# Minibinder against an OmpA family protein from *Sphingomonas*

The target was an OmpA family protein from *Sphingomonas*, possibly a single domain of it. Proteins of this family typically contain a domain that holds on to the peptidoglycan cell wall.

Target sequence: MLTSFLALLASAQAAAPPAPMMIFFDSGGREIRREWEPVLDEAAKTAAGGTRLRITGHSDRPGSAAVNRRFALGRAQVVADALVARGVPRAALTVVSEGEDNPFVPTADGVREIQNRRVDILPE

The starting design was a 63-residue minibinder.

Starting design: QDKEELLIHMLAYLRRRIKGFPPISPEDGFKIFKKLGIKTIEDLIKYDKKKLKKEVKEFKKKQ

Folding the sequences together gives this model.
Amino acid sequence: MLTSFLALLASAQAAAPPAPMMIFFDSGGREIRREWEPVLDEAAKTAAGGTRLRITGHSDRPGSAAVNRRFALGRAQVVADALVARGVPRAALTVVSEGEDNPFVPTADGVREIQNRRVDILPE
Amino acid sequence: QDKEELLIHMLAYLRRRIKGFPPISPEDGFKIFKKLGIKTIEDLIKYDKKKLKKEVKEFKKKQ
């Protein structure tokens, strides 16, 4: 009974959350490739309006979950540093990691997926 | 990062950013981006999202 009620409430709330901005990464990479710098410019512009940003690191599934969580945190930190270099106050940024959890494309354990190697940047 | 991987990432970006954006193959995405003059992430960010969605739908109708 409670699960049915919660599912109904979740459906009502699904209408219009803002989609995150995203930066994608090479396998094993924490460096922001130049192709993705326009996303950093867009995010910095958003934050300049006084908006806070939540920066969430993600990985694909090769490696252990614990290693991937730490690695994805490193990606999120690199993105946060790049935003600070663009004039965003660090206090406006929340940096978190979900590692291999909440993937864009679900896979079996250990499977590479280039669409999951990303950092999400979400206005809050 | 090779051209196919960048293209896959650009399409994933659109699918997450634009509600109801139709899935397309990398091959078809390449043809559409070439037609529209979209070469970079900056081009993609600046492009009219409604027009891009319409162009993809019309491309798929011709297939």
């Amino acid at each position: 009974m409670l699960t049915s009620f919660l599912a109904l409430l979740a459906s009502a709330q699904a209408a219009a959350p803002p989609a995150p901005m995203m930066i994608f990464f090479d396998s094993g990479g924490r460096e922001i490739r130049r192709e993705w710098e326009p996303v950093l410019d867009e995010a910095a512009k958003t934050a300049a309006g006084g908006t806070r940003l939540r920066i969430t690191g993600h990985s694909d599934r090769p490696g252990s979950a614990a290693v991937n969580r730490r690695f994805a945190l490193g990606r999120a930190q690199v993105v946060a540093d790049a935003l600070v270099a663009r004039g965003v106050p660090r206090a406006a940024l929340t940096v978190v990691s979900e590692g291999e959890d909440n993937p864009f494309v679900p896979t079996a354990d250990g499977v590479r997926e280039i669409q999951n190697r990303r950092v999400d940047i979400l206005p809050e | 990062q090779d051209k196919e991987e960048l293209l896959i990432h650009m399409l994933a970006y659109l699918r997450r950013r634009i509600k109801g954006f139709p899935p397309i193959s990398p091959e078809d995405g390449f043809k559409i981006f070439k037609k529209l003059g979209i070469k970079t992430i900056e081009d993609l960010i600046k492009y009219d999202k409604k027009k891009l969605k319409k162009e993809v739908k019309e491309f798929k109708k011709k297939q």

It sat on the target mainly through helix 1, with a smaller contribution from helix 3. On helix 1, the binder's His9, Ala12 and Tyr13 lay over a greasy patch that included the target's Met22, Phe24 and Trp36. His9 also hydrogen-bonded to the backbone of the target's Ile114. Ile8 covered the target's Ile114 and Gln115, while Arg15, Arg16 and Arg17 reached toward its Phe104, Asp120 and the stretch from Ala19 to Met22. On helix 3, the binder's Ile41, Glu42 and Ile45 rested against the target helix carrying Glu35, Trp36, Pro38 and Val39.

The structures were computed, and each verdict below is a prediction model's opinion of the interface, not a laboratory measurement. Whether any of these designs binds is unknown. Each mutant was compared with the baseline, meaning the best design up to that point.

## Glu5Lys

This mutation reversed the charge at position 5, near the start of helix 1. The mutant scored far below the baseline, which stayed as it was. Glu5 had touched the target's Ile114 and sat near the target's Asp26, a pairing of two negative charges. Lysine might have been expected to suit Asp26 better, but the model could not place the mutant reliably, so the contacts offer no explanation for the large predicted loss.

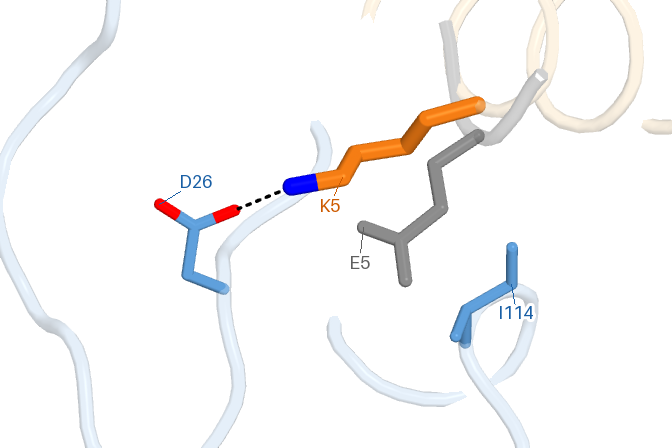
Close-up of Glu5Lys with the target's Asp26 and Ile114; the old side chain is gray, the new one orange and the target's residues blue. Only one of the repeated predictions is pictured each time, with dashes for its possible hydrogen bonds; the text follows the consensus of the predictions, so the two can differ.

## His9Phe

Position 9 lies in the middle of helix 1, and here its histidine became phenylalanine. The mutant was predicted to bind more weakly, so the baseline was kept. Both side chains lay against the target's Phe24, Trp36 and Ile114. What disappeared was histidine's hydrogen bond to the backbone of Ile114. Phenylalanine is aromatic but has no polar group in its side chain, so the lost bond probably accounts for at least part of the drop.

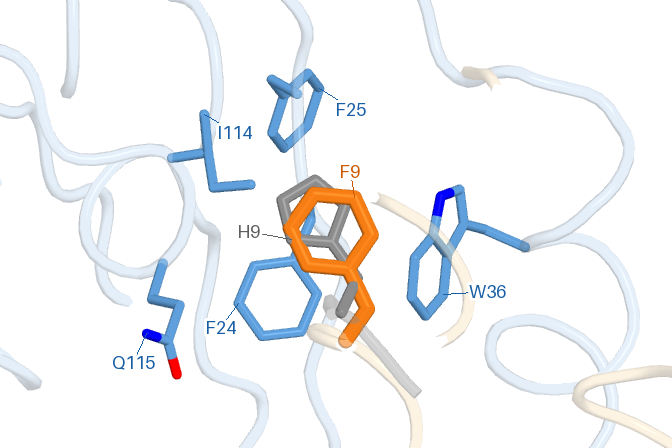
Close-up of His9Phe with the target's Phe24, Phe25, Trp36, Ile114 and Gln115.

## Ile8Leu

This mutation exchanged one greasy side chain for another of equal size but different shape, on the face of helix 1 that met the target's Ile114 and Gln115. The mutant scored below the baseline and was not carried forward. Leu8 still touched Ile114 but lost Gln115, and the neighboring Glu5 lost its own contact with Ile114. Tyr13 gained the target's Phe24, which did not make up the difference. The change of shape may have fitted this spot less well.

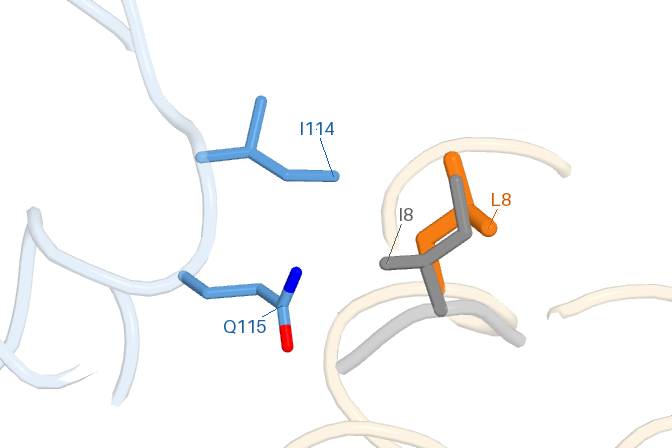
Close-up of Ile8Leu with the target's Ile114 and Gln115.

## Glu5Lys + Ile8Val

This mutant combined the charge reversal at position 5 with a slightly smaller greasy residue at position 8. The pair was predicted to be harmful, and the baseline remained in place. This time Lys5 did form a salt bridge with the target's Asp26, and Val8 kept both of isoleucine's contacts, Ile114 and Gln115. Arg17, farther along the helix, lost its contact with the target's Met22. The new salt bridge evidently did not rescue the prediction, and the pair does not show which mutation cost more.

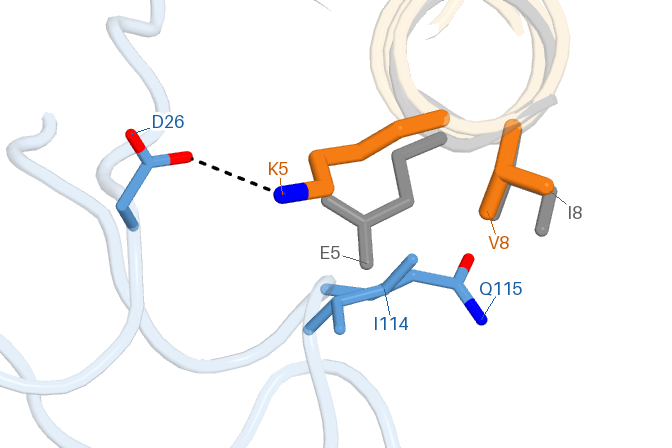
Close-up of Ile8Val and Glu5Lys with the target's Asp26, Ile114 and Gln115.

## Glu5Val + Glu42Phe

Here two of the binder's glutamates became greasy, one on helix 1 and one on helix 3. The mutant scored far below the baseline, which was retained. Before the change, the binder's Glu5 had touched the target's Ile114, and its Glu42 had rested on the target's Pro38. The model gave no trustworthy placement for the mutant, so the reason is open and the blame cannot be divided between the two positions.

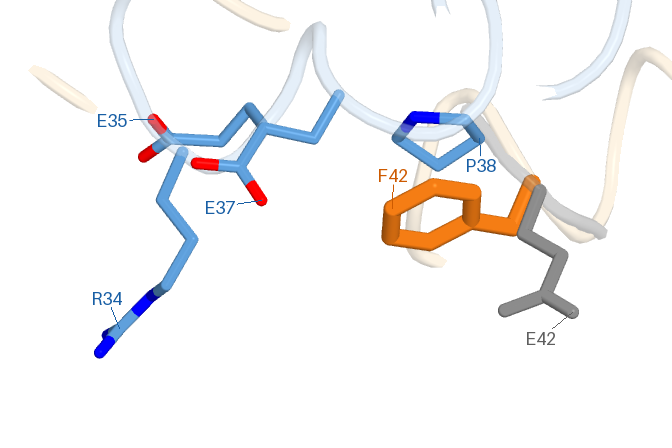
Close-up of Glu42Phe, laid onto the earlier design's pose, with the target's Arg34, Glu35, Glu37 and Pro38.

## Gln1Leu

Position 1 sits in the loop ahead of helix 1, where glutamine made only glancing contact with the target's Asp26 and Arg33. This mutation put leucine there. A predicted loss followed, and the baseline did not change. Leu1 settled against the target's Glu35, a charged residue. A purely greasy side chain has little to offer such a partner, which may be why the extra contact brought no benefit.

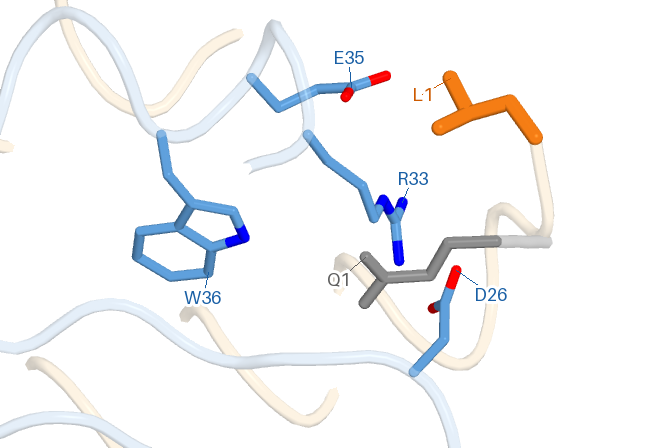
Close-up of Gln1Leu with the target's Asp26, Arg33, Glu35 and Trp36.

## Arg15Asn

Arg15, toward the end of helix 1, lay against the target's Phe104; the mutation replaced it with the shorter asparagine. The mutant was predicted to bind more weakly than the baseline, which stood. Asn15 held no lasting contact with the target, probably because it was too short to reach. Elsewhere, Tyr13 came away from the target's Trp36 and Val39, and Arg17 lost its hydrogen bond to the backbone of Ala19. A new salt bridge between the binder's Glu5 and the target's Arg117 did not offset this.

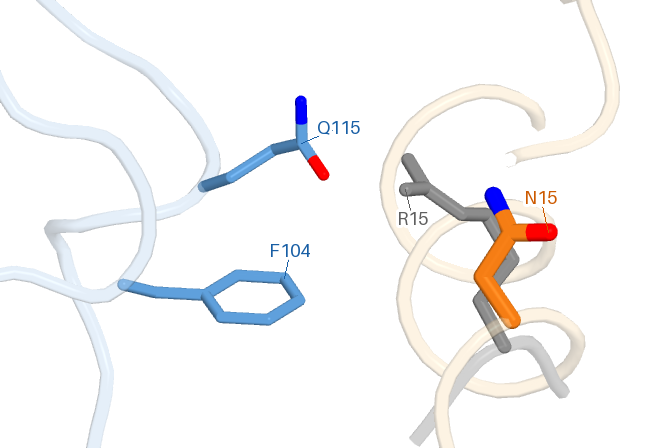
Close-up of Arg15Asn with the target's Phe104 and Gln115.

## Leu6Thr

Leu6, on the first turns of helix 1, rested on the target's Glu35. The mutation gave it a smaller, partly polar side chain. The mutant scored below the baseline, so leucine was kept. Thr6 exchanged the greasy contact for a hydrogen bond to Glu35, while Tyr13 lost the target's Val39. A polar partner for Glu35 looks sensible on paper, but the smaller residue also gave up greasy surface, and that may have mattered more.

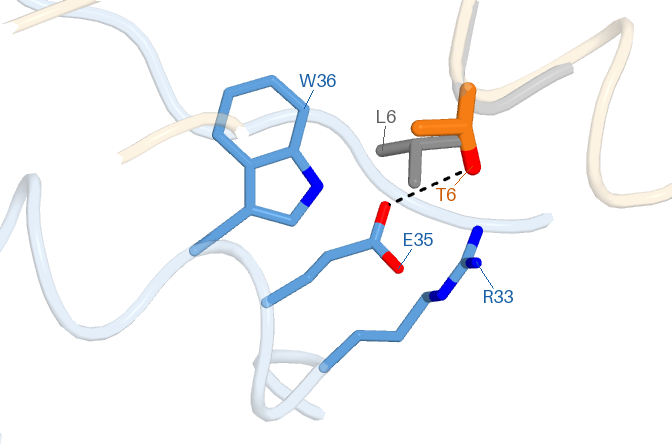
Close-up of Leu6Thr with the target's Arg33, Glu35 and Trp36.

## Ile8Lys

This mutation placed a long, positively charged side chain where isoleucine had covered the target's Ile114 and Gln115. It was predicted to be very harmful, and the baseline was unchanged. No reliable placement came out of the model, so the new contacts cannot be read. A charge set against greasy Ile114 would be expected to fit poorly, which agrees with the size of the drop.

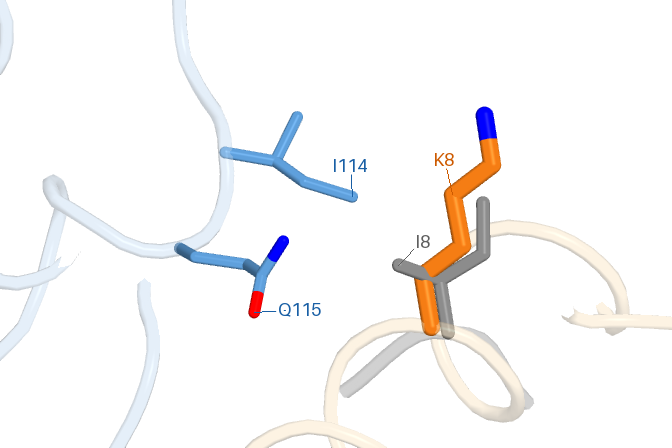
Close-up of Ile8Lys with the target's Ile114 and Gln115.

## Gln1Tyr + Ile45Leu

This mutant put tyrosine in the loop at position 1 and swapped isoleucine for leucine at position 45 on helix 3. It was predicted to bind more tightly than the baseline and became the new one. Tyr1 lay against the target's Arg33 and Glu35 and hydrogen-bonded to its Trp36, where glutamine had done little. Leu45 kept isoleucine's contacts with the target's Pro38 and Val39. Tyr13 added Met21 and Phe24, while Leu6 let go of Glu35. Tyrosine's mix of aromatic ring and polar group may have suited this mixed surface, though the pair leaves each mutation's share unsettled.

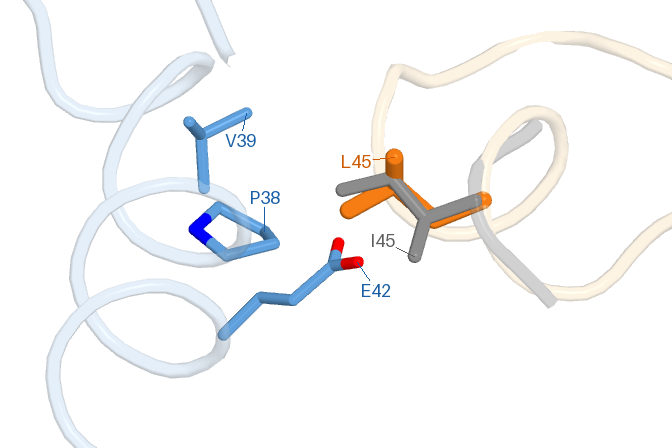
Close-up of Ile45Leu with the target's Pro38, Val39 and Glu42.

## Arg15Ala + Arg16Met

Two neighboring arginines near the end of helix 1 were replaced together, by a small residue and a greasy one. The mutant scored far below the new baseline, which was kept. Arg15 had covered the target's Phe104. Arg16 had touched Met22 and Phe104 and formed a salt bridge with Asp120, although it also sat near the like-charged Arg118. The model could not settle on a placement, so neither loss can be singled out.

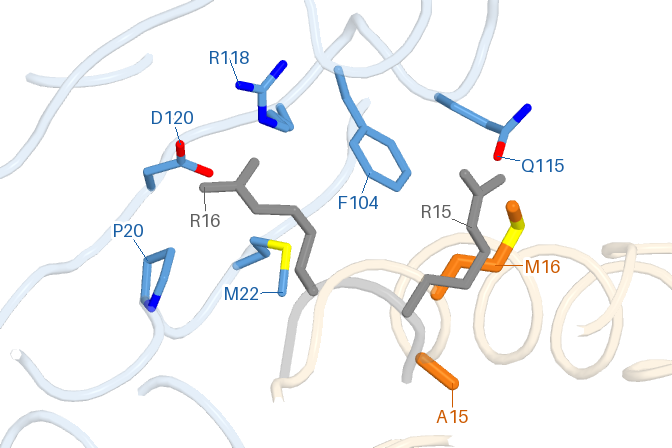
Close-up of Arg16Met and Arg15Ala, laid onto the earlier design's pose, with the target's Pro20, Met22, Phe104, Gln115, Arg118 and Asp120.

## Arg16Gln + Arg17Leu

This mutant removed the positive charges at positions 16 and 17. A large predicted loss resulted, and the baseline held. In that baseline, Arg17 hydrogen-bonded to the backbone of the target's Ala19, lay along Pro20, Met21 and Met22, and formed a salt bridge with the target's Glu42. Leucine could not have supplied the hydrogen bond or the salt bridge, a likely contributor to the drop. Still, the mutant had no dependable placement, and position 16 changed at the same time.

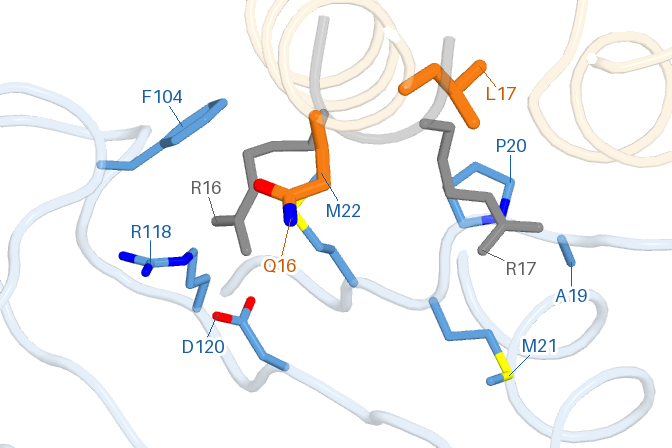
Close-up of Arg16Gln and Arg17Leu with the target's Ala19, Pro20, Met21, Met22, Phe104, Arg118 and Asp120.

## Ile8Val + Leu45Ile

This mutant trimmed position 8 and returned position 45 to its original isoleucine. It scored below the baseline and was dropped. Val8 still met the target's Ile114 and Gln115, and Ile45 still met Pro38 and Val39. The visible difference lay at Tyr13, which lost the target's Met21 and Phe24. Those contacts had appeared when leucine entered position 45 alongside Tyr1, but with two mutations here, the link to Leu45 is only a suggestion.

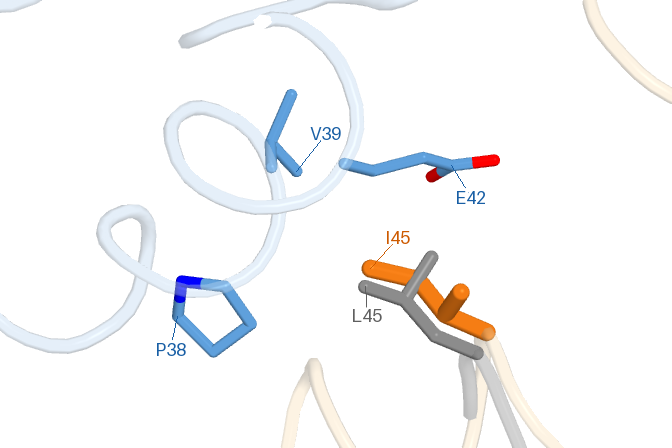
Close-up of Leu45Ile with the target's Pro38, Val39 and Glu42.

## Arg16Gly

This single mutation removed the whole side chain at position 16. The mutant was predicted to bind more tightly, and it replaced the baseline. Arg16's salt bridge with the target's Asp120 was gone, but so was its crowding with the like-charged Arg118, and Gly16 merely grazed the target. Nearby, Arg15 gained a hydrogen bond to the target's Gln115. Relief from the clash of charges may have helped, although glycine usually loosens a helix and the contacts do not fully explain the gain.

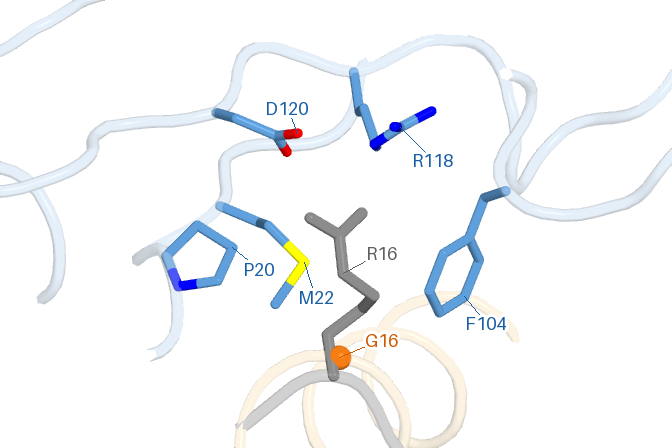
Close-up of Arg16Gly with the target's Pro20, Met22, Phe104, Arg118 and Asp120.

## Tyr47Ala

Tyr47 sits in a loop after helix 3 and had no lasting contact with the target. The mutation cut it back to alanine. It was predicted to be harmless, scoring level with the baseline, which was retained. Ala47 made no lasting contact either. Arg17's salt bridge with the target's Glu42 disappeared, with no net effect on the prediction.

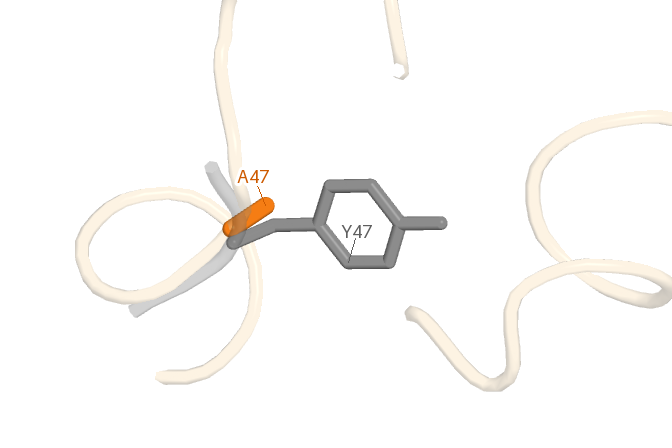
Close-up of Tyr47Ala; no target residue lies close enough to be drawn.

## His9Gln

Position 9 was changed again, this time to a polar residue without a ring. The mutant scored far below the baseline, so histidine stayed. On contacts alone this is surprising: Gln9 still touched the target's Phe24, Trp36 and Ile114, and it hydrogen-bonded to the backbone of both Phe25 and Ile114. Leu6 gained Glu35 and Trp36, and Glu5 gained a salt bridge with Arg117. Against that, Tyr1 lost its hydrogen bond to Trp36. Losing the aromatic ring beside Phe24 and Trp36 may also have counted.

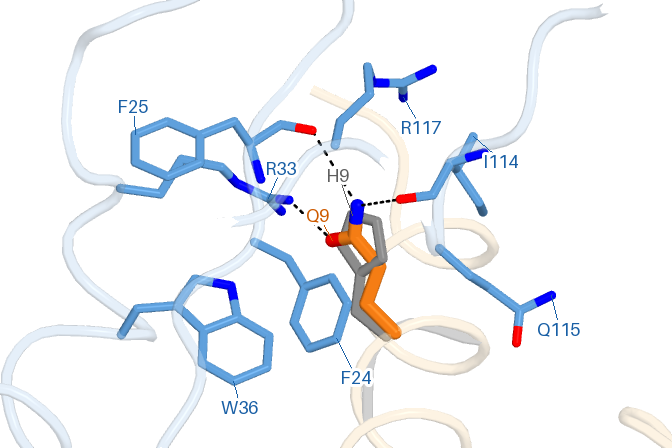
Close-up of His9Gln with the target's Phe24, Phe25, Arg33, Trp36, Ile114, Gln115 and Arg117.

## His9Gln + Leu44Ile

The same glutamine was paired with a change at position 44 on helix 3, a residue without lasting target contact before or after. The mutant was predicted to bind more weakly, and the baseline remained. Gln9 again hydrogen-bonded to the backbone of Phe25 and Ile114 but no longer lay against the Ile114 side of the patch. Tyr1's bond to Trp36 was lost once more, despite new contacts from Leu6 to Glu35 and Trp36. The result fitted the idea that hydrogen bonding alone could not replace histidine.

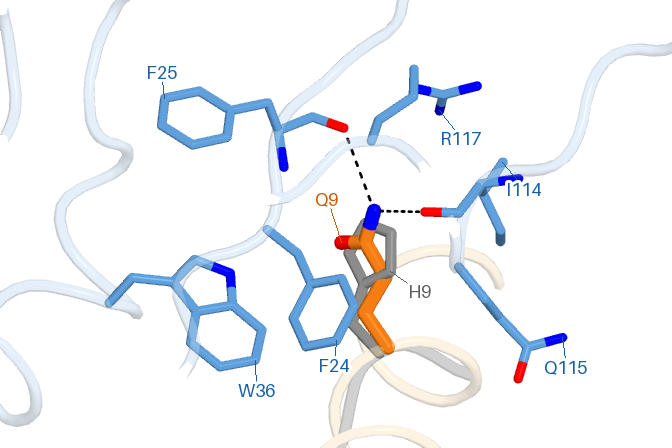
Close-up of His9Gln with the target's Phe24, Phe25, Trp36, Ile114, Gln115 and Arg117.

## Ile8Thr + Glu42Ala

This mutant placed a smaller, partly polar residue at position 8 and removed the charge from the binder's Glu42. It scored about level with the baseline, so nothing was carried forward. Thr8 kept the target's Ile114 and Gln115, and Ala42 kept Pro38. Arg17 lost a hydrogen bond to the backbone of Pro20. The preserved contacts may explain the small effect, though two opposing effects could also have cancelled.

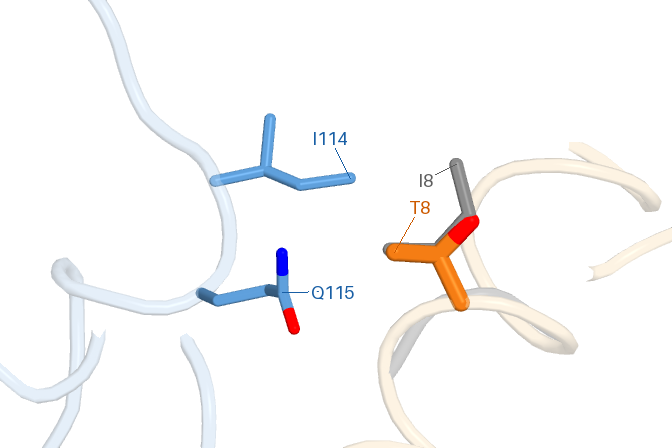
Close-up of Ile8Thr with the target's Ile114 and Gln115.

## The final design

The best design was the baseline set by Arg16Gly. It carried Gln1Tyr, Ile45Leu and Arg16Gly, and was predicted to be far better than the start, with a confidently modelled interface.

Final design: YDKEELLIHMLAYLRGRIKGFPPISPEDGFKIFKKLGIKTIEDLLKYDKKKLKKEVKEFKKKQ

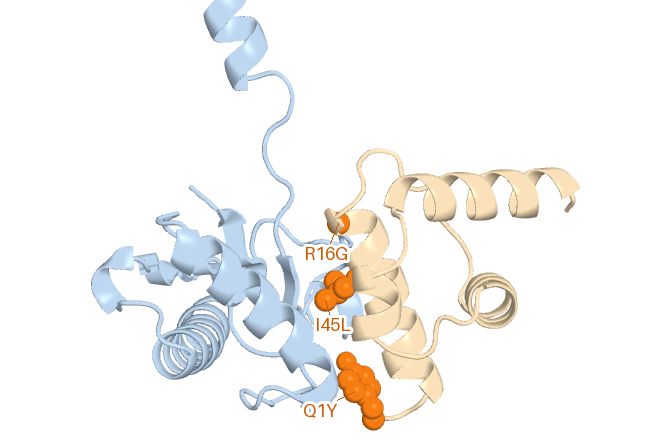
The whole final complex, with the target in pale blue, the binder in pale orange and the side chains that differ from the start as orange spheres.

## What this target wants from a binder

The predictions favored a helix laid across the target's greasy patch, with a second helix against Trp36, Pro38 and Val39. Position 9 carried much of the interface and wanted a side chain both aromatic and polar: phenylalanine and glutamine each kept only part of histidine's character, and both lost. Tyr13 covered the same patch, but it was never mutated, so its importance is inferred from contacts alone.

Position 8 wanted a compact side chain against Ile114 and Gln115. Lysine was the clearest thing to avoid, and leucine also lost. Valine appeared only in losing pairs and threonine in a level one, so neither was judged alone. At position 6, leucine was favored over threonine.

Position 5 favored glutamate despite the nearby Asp26; every mutant that changed it lost, though only lysine was tested alone. At position 1, tyrosine looked promising and leucine did not, but tyrosine arrived together with Leu45, so the credit is shared.

Along the end of helix 1, the predictions favored keeping Arg15 for Phe104 and probably Arg17 for the Ala19 to Met22 edge and Glu42. Position 16 was different: glycine beat arginine beside the target's Arg118, while glutamine and methionine failed only in company with changes to a neighboring arginine. The broad advice is to match greasy surface with compact greasy side chains, keep histidine's double role, and not to assume that an added salt bridge or hydrogen bond will improve the prediction.